Q: A phenylalanine in a loop marks this site on a putative 2Fe-2S ferredoxin from Sphingomonadales. The binder is a nanobody, numbered sequentially rather than by an antibody scheme.

The target is: MPKVTYRPVNGDAITVDAFPDMTLMEIALCNDIPGIVGLCGGICSCATCHVYIDDAWVARLPQPTGEERDMVDGLDNARPTSRLGCQVTVTDALDGLVVEVAEEA

The starting binder is: QVQLQESGGGLVQAGGSLRLSCAASGGTFRIYAMGWFRQAPGKEREFVAASNLIVDRTYYADSVRGRFTISRDNAKNTVYLEMNSLKPEDTAVYYCAAIARDYSSSRGRYGTLFWGQGTQVTVSS

Co-folded model of the target and the binder:
């Protein structure tokens, strides 16, 4: 059963349990993680689930699609580790995944 | 503390069906997700199915997709697993799990994982 750690902009890191195949956004909404809103419901049309993947984990994730990449590239606070949380599915292989919650614009 | 009670396990012939139930009770709580895991003798506990109550999604392991259906009754804090086309390899102890916030605990700000005691499912050939 995977665990995910969220580092919010303000406050302590939050480690939560997830069922396999939940997305980072879905896990965050289940746990009221500060700074993750999911306004578009996960259809990749907004950036309210923007996170930075910890450097130790970036290579283990699938590459973002062109649509996700285009959305992220439009953000002023994008980093090479940026992902939209609705596009990252957490499997058992990602147990221990660490992400930083991105600051809203 | 949240407590989970499974029921509906038993012995069934291959190709048959069973319906498992899991009810949550105990104090003041909010359930975010409920699901099922199973453990066969000599194997690690594996994920079967889950229902996310916040975003209204269901999730299935590949080995059960199309044969098992998870559903819920939010008024009863209960999740169901309808198991069809059962195979001998489905034989296991089935555990209910919940991600829930327990408001009676000072650490109850975020959801934590709770387990049931398990119910045996045996599929004979």

How do they meet?

A: Every structure and outcome here is a model's prediction, not a measurement. The binder surrounds that target residue, Phe19, with Ala33, Phe37, Ala50, Ala97 and Ile99. Its Arg57 and Tyr59 face an acidic patch formed by target Asp21 and Glu26. Each trial alters the incumbent, the best binder so far.

Q: Trial 1 changes tyrosine 59 to histidine in CDR2 and threonine 112 to glutamate in CDR3. What happens?

A: The pair is favored by the calculation and becomes the incumbent. Like the tyrosine, His59 lies against target Asp21 and Met22 and hydrogen-bonds to target Glu26, but it adds hydrogen bonds to Asp21's side chain and backbone. Binder Asn52 also gains one to Glu26. Position 112 has no lasting contact either way, so histidine's fit to the acids is the likelier cause, though it is not isolated.

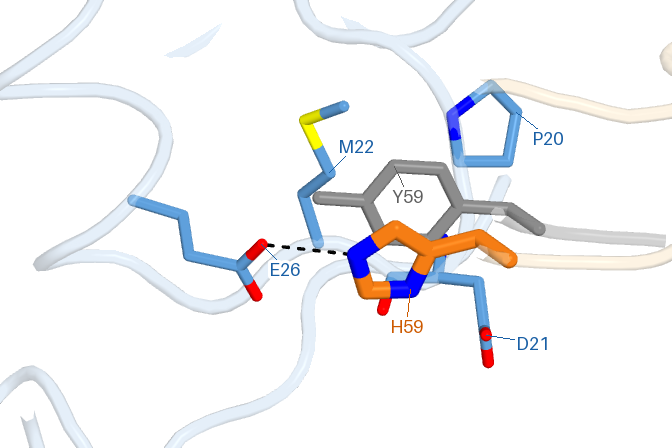
Tyrosine 59 to histidine, with the old side chain gray, the new one orange, and target Pro20, Asp21, Met22 and Glu26 blue. In every panel, a dashed line is a polar contact in that particular model; the text counts only contacts that most of the models share.

Q: What about trial 2, tyrosine 32 to lysine in CDR1 with histidine 59 to phenylalanine?

A: It comes out level, and the incumbent stays. Lys32 keeps the contact with target Cys30 and replaces a hydrogen bond to target Asp32 with a salt bridge. Phe59 has no polar groups on its ring and retains only the contact with target Met22. Gains and losses may cancel.

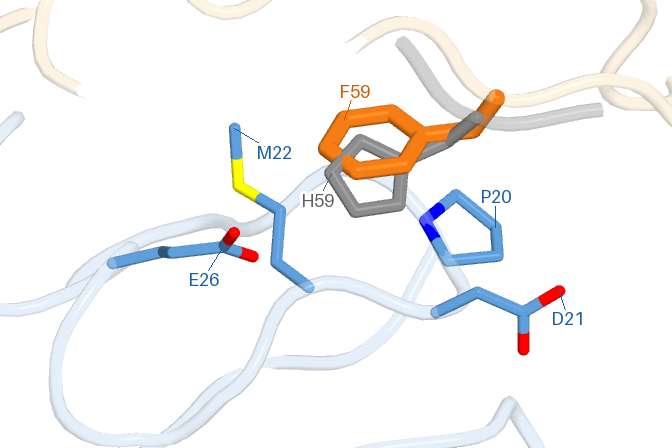
Histidine 59 to phenylalanine, beside target Asp21, Met22 and Glu26.

Q: Trial 3 takes glycine 108 to aspartate in CDR3. How does it fare?

A: The calculation is indifferent, so glycine remains. Neither residue holds a contact with the target, which may be why the added charge matters little.

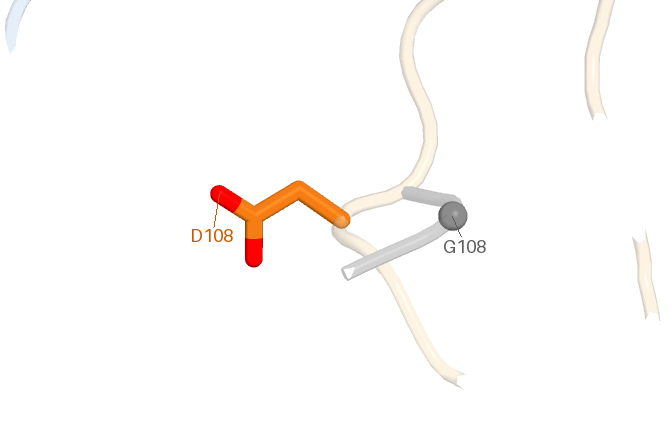
Glycine 108 to aspartate, with the old binder overlaid on the new pose and no target residue near enough to draw.

Q: And trial 4, alanine 50 to isoleucine in CDR2?

A: That is strongly disfavored. Ala50 rests against target Phe19, whereas the isoleucine variant cannot be placed reliably on the target. There are no new contacts to interpret, but a larger, branched side chain probably takes space the ring needs.

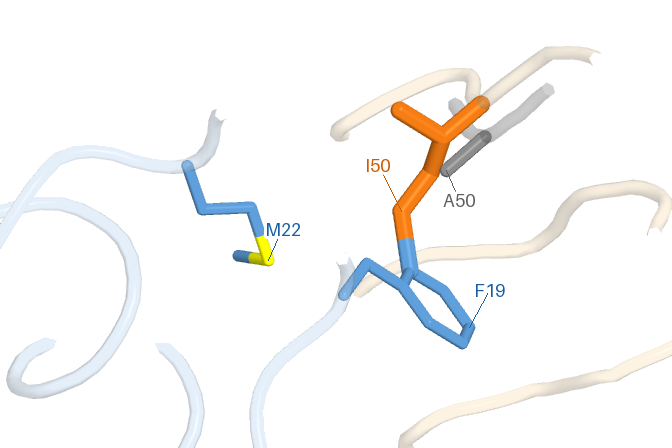
Alanine 50 to isoleucine, with target Phe19 and Met22.

Q: Trial 5 combines arginine 57 to tyrosine in CDR2 with isoleucine 99 to tyrosine in CDR3. What follows?

A: The calculation disfavors it. Arg57's salt bridge to target Glu26 gives way to a glancing touch. Tyr99 keeps isoleucine's contact with target Phe19, reaches target Met22 and Cys30, and hydrogen-bonds to the target's Asn31 and Asp17 backbone. Meanwhile, binder Tyr32 and His59 each lose a hydrogen bond. The lost charge pair or crowding near Phe19 could be responsible, so extra contacts need not mean a better design.

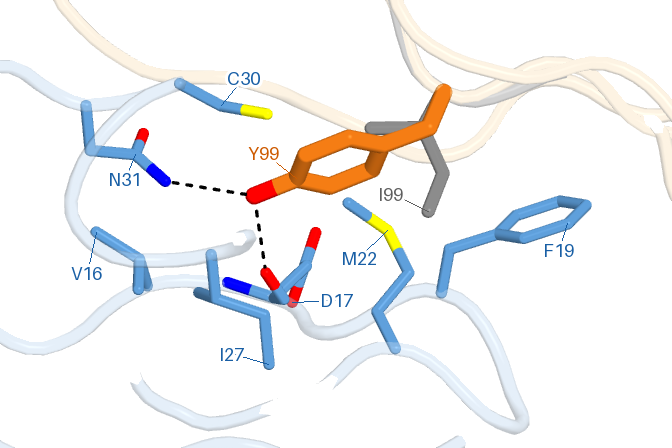
Isoleucine 99 to tyrosine, with the old binder overlaid on the new pose, among target Asp17, Phe19, Met22, Cys30 and Asn31.

Q: Trial 6 changes alanine 33 to serine in CDR1 and arginine 101 to serine in CDR3. What is the result?

A: This pair is disfavored. Ser33 still meets target Phe19, while position 101 loses its faint touch on target Asp32, and binder Tyr32 loses its hydrogen bond to that acid. A hydroxyl may suit the nonpolar surroundings of Phe19 poorly, but the two changes cannot be separated.

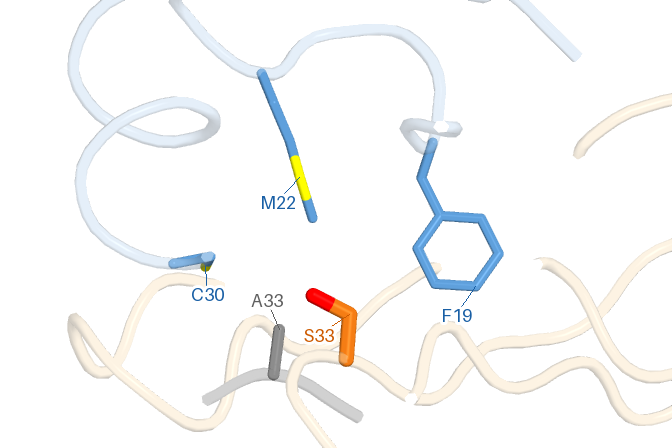
Alanine 33 to serine, near target Phe19, Met22 and Cys30.

Q: How about trial 7, histidine 59 to tyrosine with tyrosine 110 to phenylalanine in CDR3?

A: It roughly ties with the incumbent, which stays. Tyr59 gives up the hydrogen bonds to target Asp21, and Phe110 keeps target Ile14 but leaves target Asp32. A new salt bridge from binder Arg101 to Asp32 may compensate.

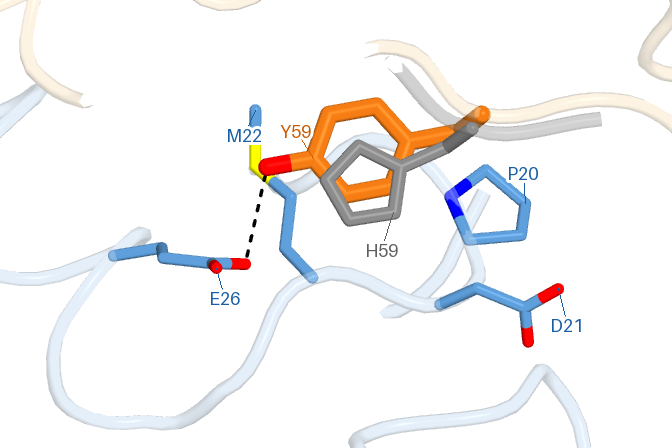
Histidine 59 to tyrosine, facing target Asp21, Met22 and Glu26.

Q: Trial 8 pairs tyrosine 32 to lysine with serine 106 to glycine in CDR3. Where does that land?

A: The calculation favors it, and both changes are carried forward. Lys32 again trades a hydrogen bond for a salt bridge to target Asp32, this time with His59 in place. Binder Phe47 also gains contact with target Phe19, and binder Ile54 with target Cys30. Position 106 has no settled contact before or after, so the charge pair is a plausible cause, although glycine could affect the loop's shape.

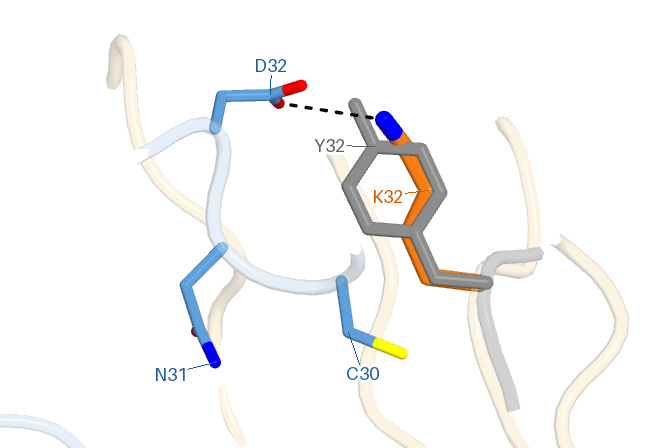
Tyrosine 32 to lysine, beside target Cys30, Asn31 and Asp32.

Q: Trial 9 takes lysine 32 to tyrosine and methionine 34 to threonine, both in CDR1. What does that do?

A: It is heavily disfavored. The salt bridge to target Asp32 reverts to a hydrogen bond, binder Phe47 leaves target Phe19, and binder His59 loses a hydrogen bond to target Asp21. Position 34 only grazes Phe19 in either form. Methionine there usually fills a nanobody's core, so threonine may disturb the loop's support, but neither change is tested alone.

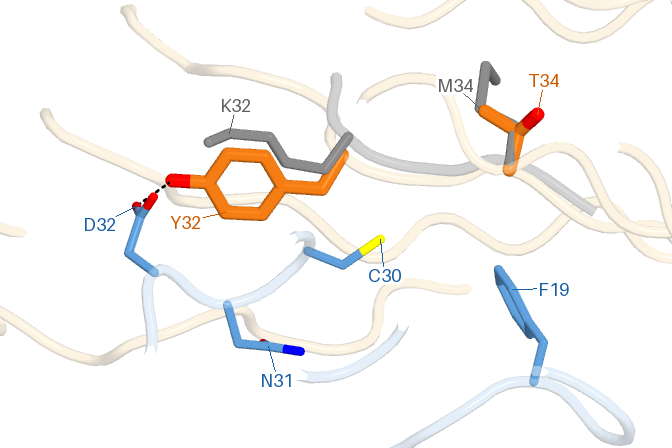
Lysine 32 to tyrosine and methionine 34 to threonine, with target Phe19, Cys30, Asn31 and Asp32.

Q: What of trial 10, leucine 53 to tryptophan in CDR2?

A: Tryptophan is favored and joins the incumbent. Neither side chain makes steady contact with the target, and binder Asn52 loses its hydrogen bond to target Glu26. The contacts do not explain this gain.

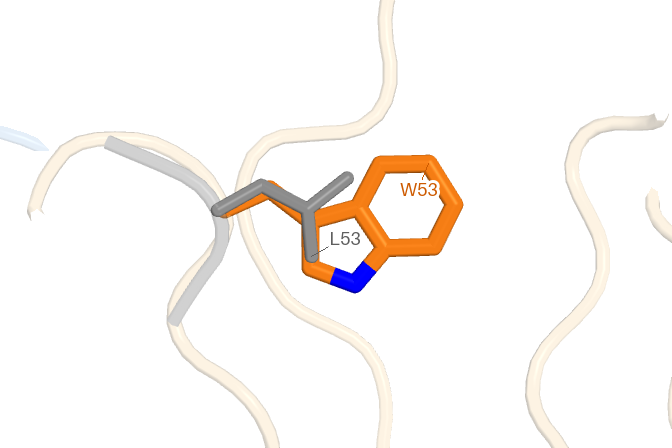
Leucine 53 to tryptophan, with no target residue close enough to show.

Q: Trial 11 changes alanine 33 to tyrosine and tyrosine 110 to serine. How does it compare?

A: The calculation disfavors it by a wide margin. Tyr33 extends beyond the target's Phe19 to its Met22, Cys30 and Asn31, but Ser110 loses target Ile14 and merely brushes Asn31. Binder Ala97 also leaves Phe19, and binder Gly111 loses its backbone hydrogen bond to Asn31. Bulk at 33, the missing ring at 110, or both may unseat CDR3.

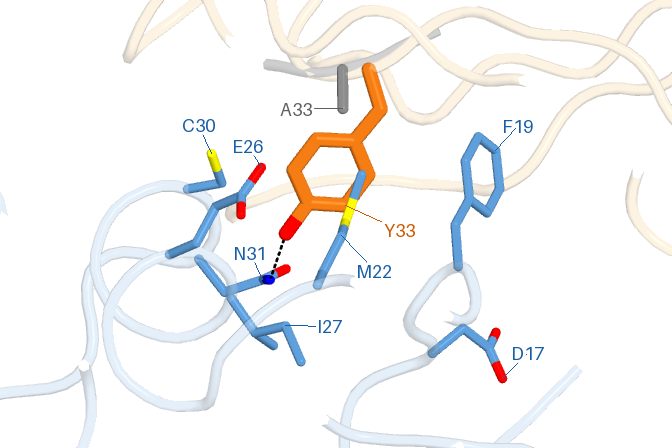
Alanine 33 to tyrosine, among target Phe19, Met22, Cys30 and Asn31.

Q: And trial 12, arginine 101 to histidine with tyrosine 110 to tryptophan?

A: There is no clear preference, so neither is kept. His101 drops the salt bridge that Arg101 makes to target Asp32 in the incumbent, while Trp110 holds target Ile14 and adds target Asn31. The larger ring may offset the loss, or both effects may be small.

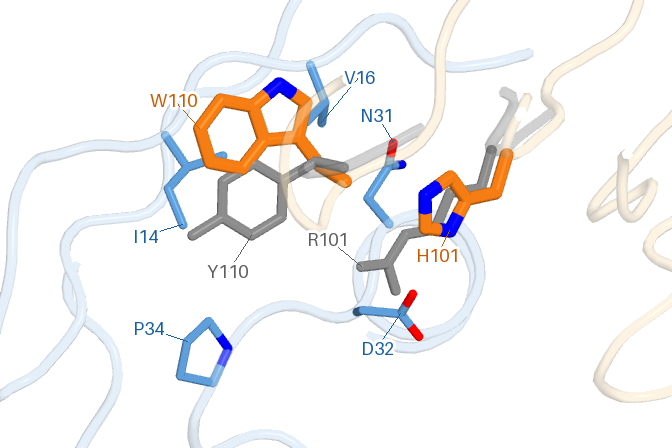
Tyrosine 110 to tryptophan and arginine 101 to histidine, near target Ile14, Asn31 and Asp32.

Q: Trial 13 takes alanine 97 to threonine and arginine 101 to glycine, both in CDR3. What is predicted?

A: The variant is disfavored. Thr97 still touches target Phe19, but Gly101 cannot pair with target Asp32, and binder Phe37 loses target Pro20. Since trial 12 tolerates losing the same salt bridge, branching beside Phe19 or a more flexible loop may matter more.

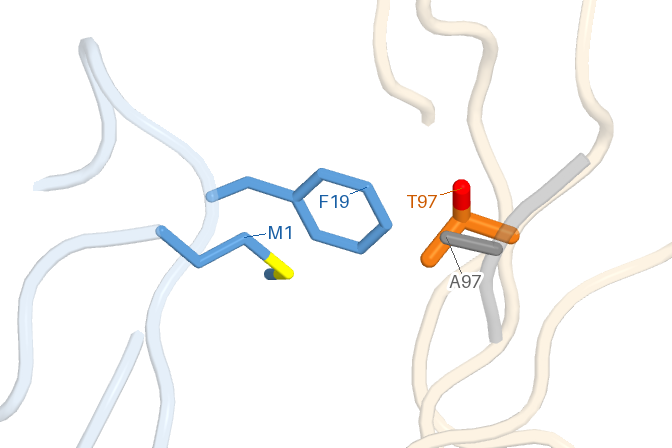
Alanine 97 to threonine, with target Met1 and Phe19.

Q: In trial 14, CDR2 receives asparagine 52 to isoleucine and arginine 57 to lysine. With what effect?

A: Together they are disfavored by the calculation. Ile52 keeps target Met22 and brings a nonpolar surface against target Glu26. Lys57, though still positive, scarcely reaches that acid, and the salt bridge goes. Binder His59 also loses its hydrogen bonds to target Asp21, suggesting that the acidic patch is left short of polar partners.

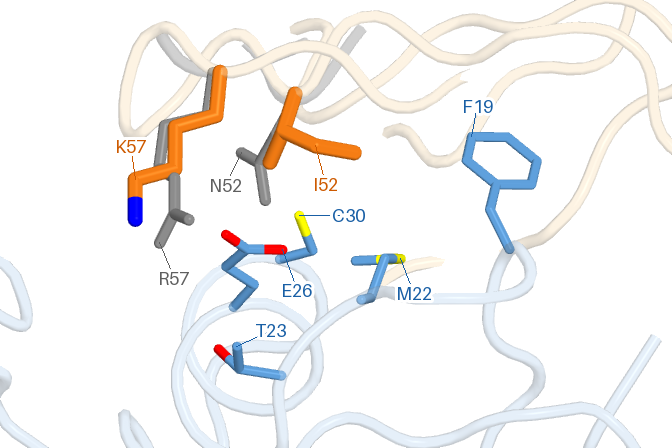
Asparagine 52 to isoleucine and arginine 57 to lysine, around target Met22, Thr23 and Glu26.

Q: Trial 15 is arginine 57 to histidine alone. How does it go?

A: The result is about even, and arginine stays. His57 remains against target Glu26 without the salt bridge, which suggests that this charge pair is dispensable when close contact survives.

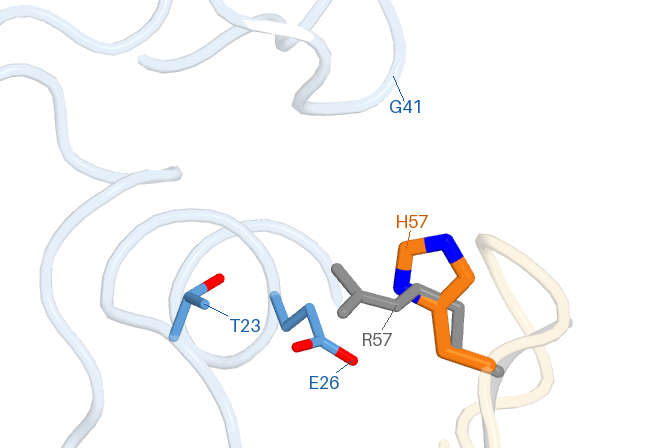
Arginine 57 to histidine, near target Thr23, Glu26 and Gly41.

Q: Trial 16 combines histidine 59 to tyrosine with leucine 113 to lysine in CDR3. What comes of it?

A: The calculation disfavors the combination. Tyr59 again lacks the hydrogen bonds to target Asp21. Lys113 keeps leucine's contacts with target Met1 and Asp17 and adds a salt bridge to the latter, but it also approaches target Lys3. Repulsion between the lysines may undercut the new pairing, though the change at 59 could contribute.

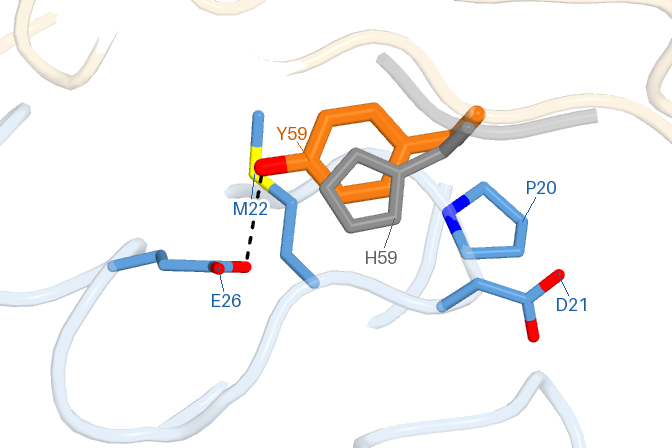
Histidine 59 to tyrosine, with target Pro20, Asp21, Met22 and Glu26.

Q: Which design is best overall?

A: The incumbent from trial 10, which is strongly favored over the start. It carries tyrosine 32 to lysine, leucine 53 to tryptophan, tyrosine 59 to histidine, serine 106 to glycine and threonine 112 to glutamate.

Its sequence is: QVQLQESGGGLVQAGGSLRLSCAASGGTFRIKAMGWFRQAPGKEREFVAASNWIVDRTHYADSVRGRFTISRDNAKNTVYLEMNSLKPEDTAVYYCAAIARDYSSGRGRYGELFWGQGTQVTVSS

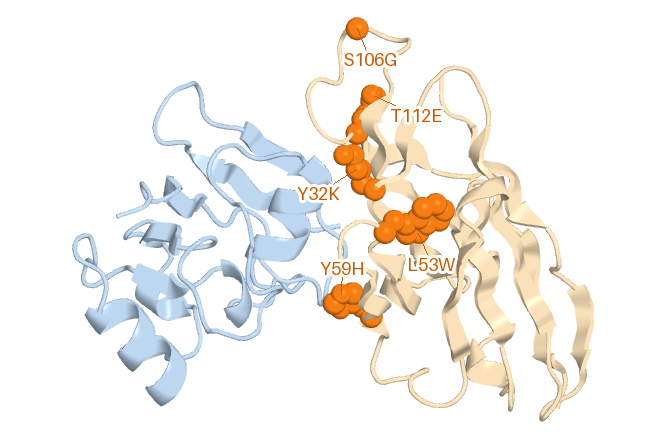
The whole final complex, target pale blue and binder pale orange, with side chains that differ from the start as orange spheres.

Q: So what does this target want from a binder?

A: The predictions favor a nonpolar pocket for target Phe19, with alanines at binder positions 33, 50 and 97 and walls of Phe37, Phe47 and Ile99. Around it, they favor polar partners for the target's acids: histidine at 59 for Asp21 and Glu26, arginine or histidine at 57 for Glu26, and lysine at 32 for Asp32. The favored designs also keep an aromatic ring at 110 against target Ile14, leucine at 113 against target Met1 and Asp17, and, for unclear reasons, gain from tryptophan at 53.

The clearest thing to avoid is bulk at 50. With less certainty, because the changes come in pairs, the predictions also argue against larger or more polar residues elsewhere in the pocket, replacing binder Met34, a nonpolar residue at 52, and positive charge near target Lys3.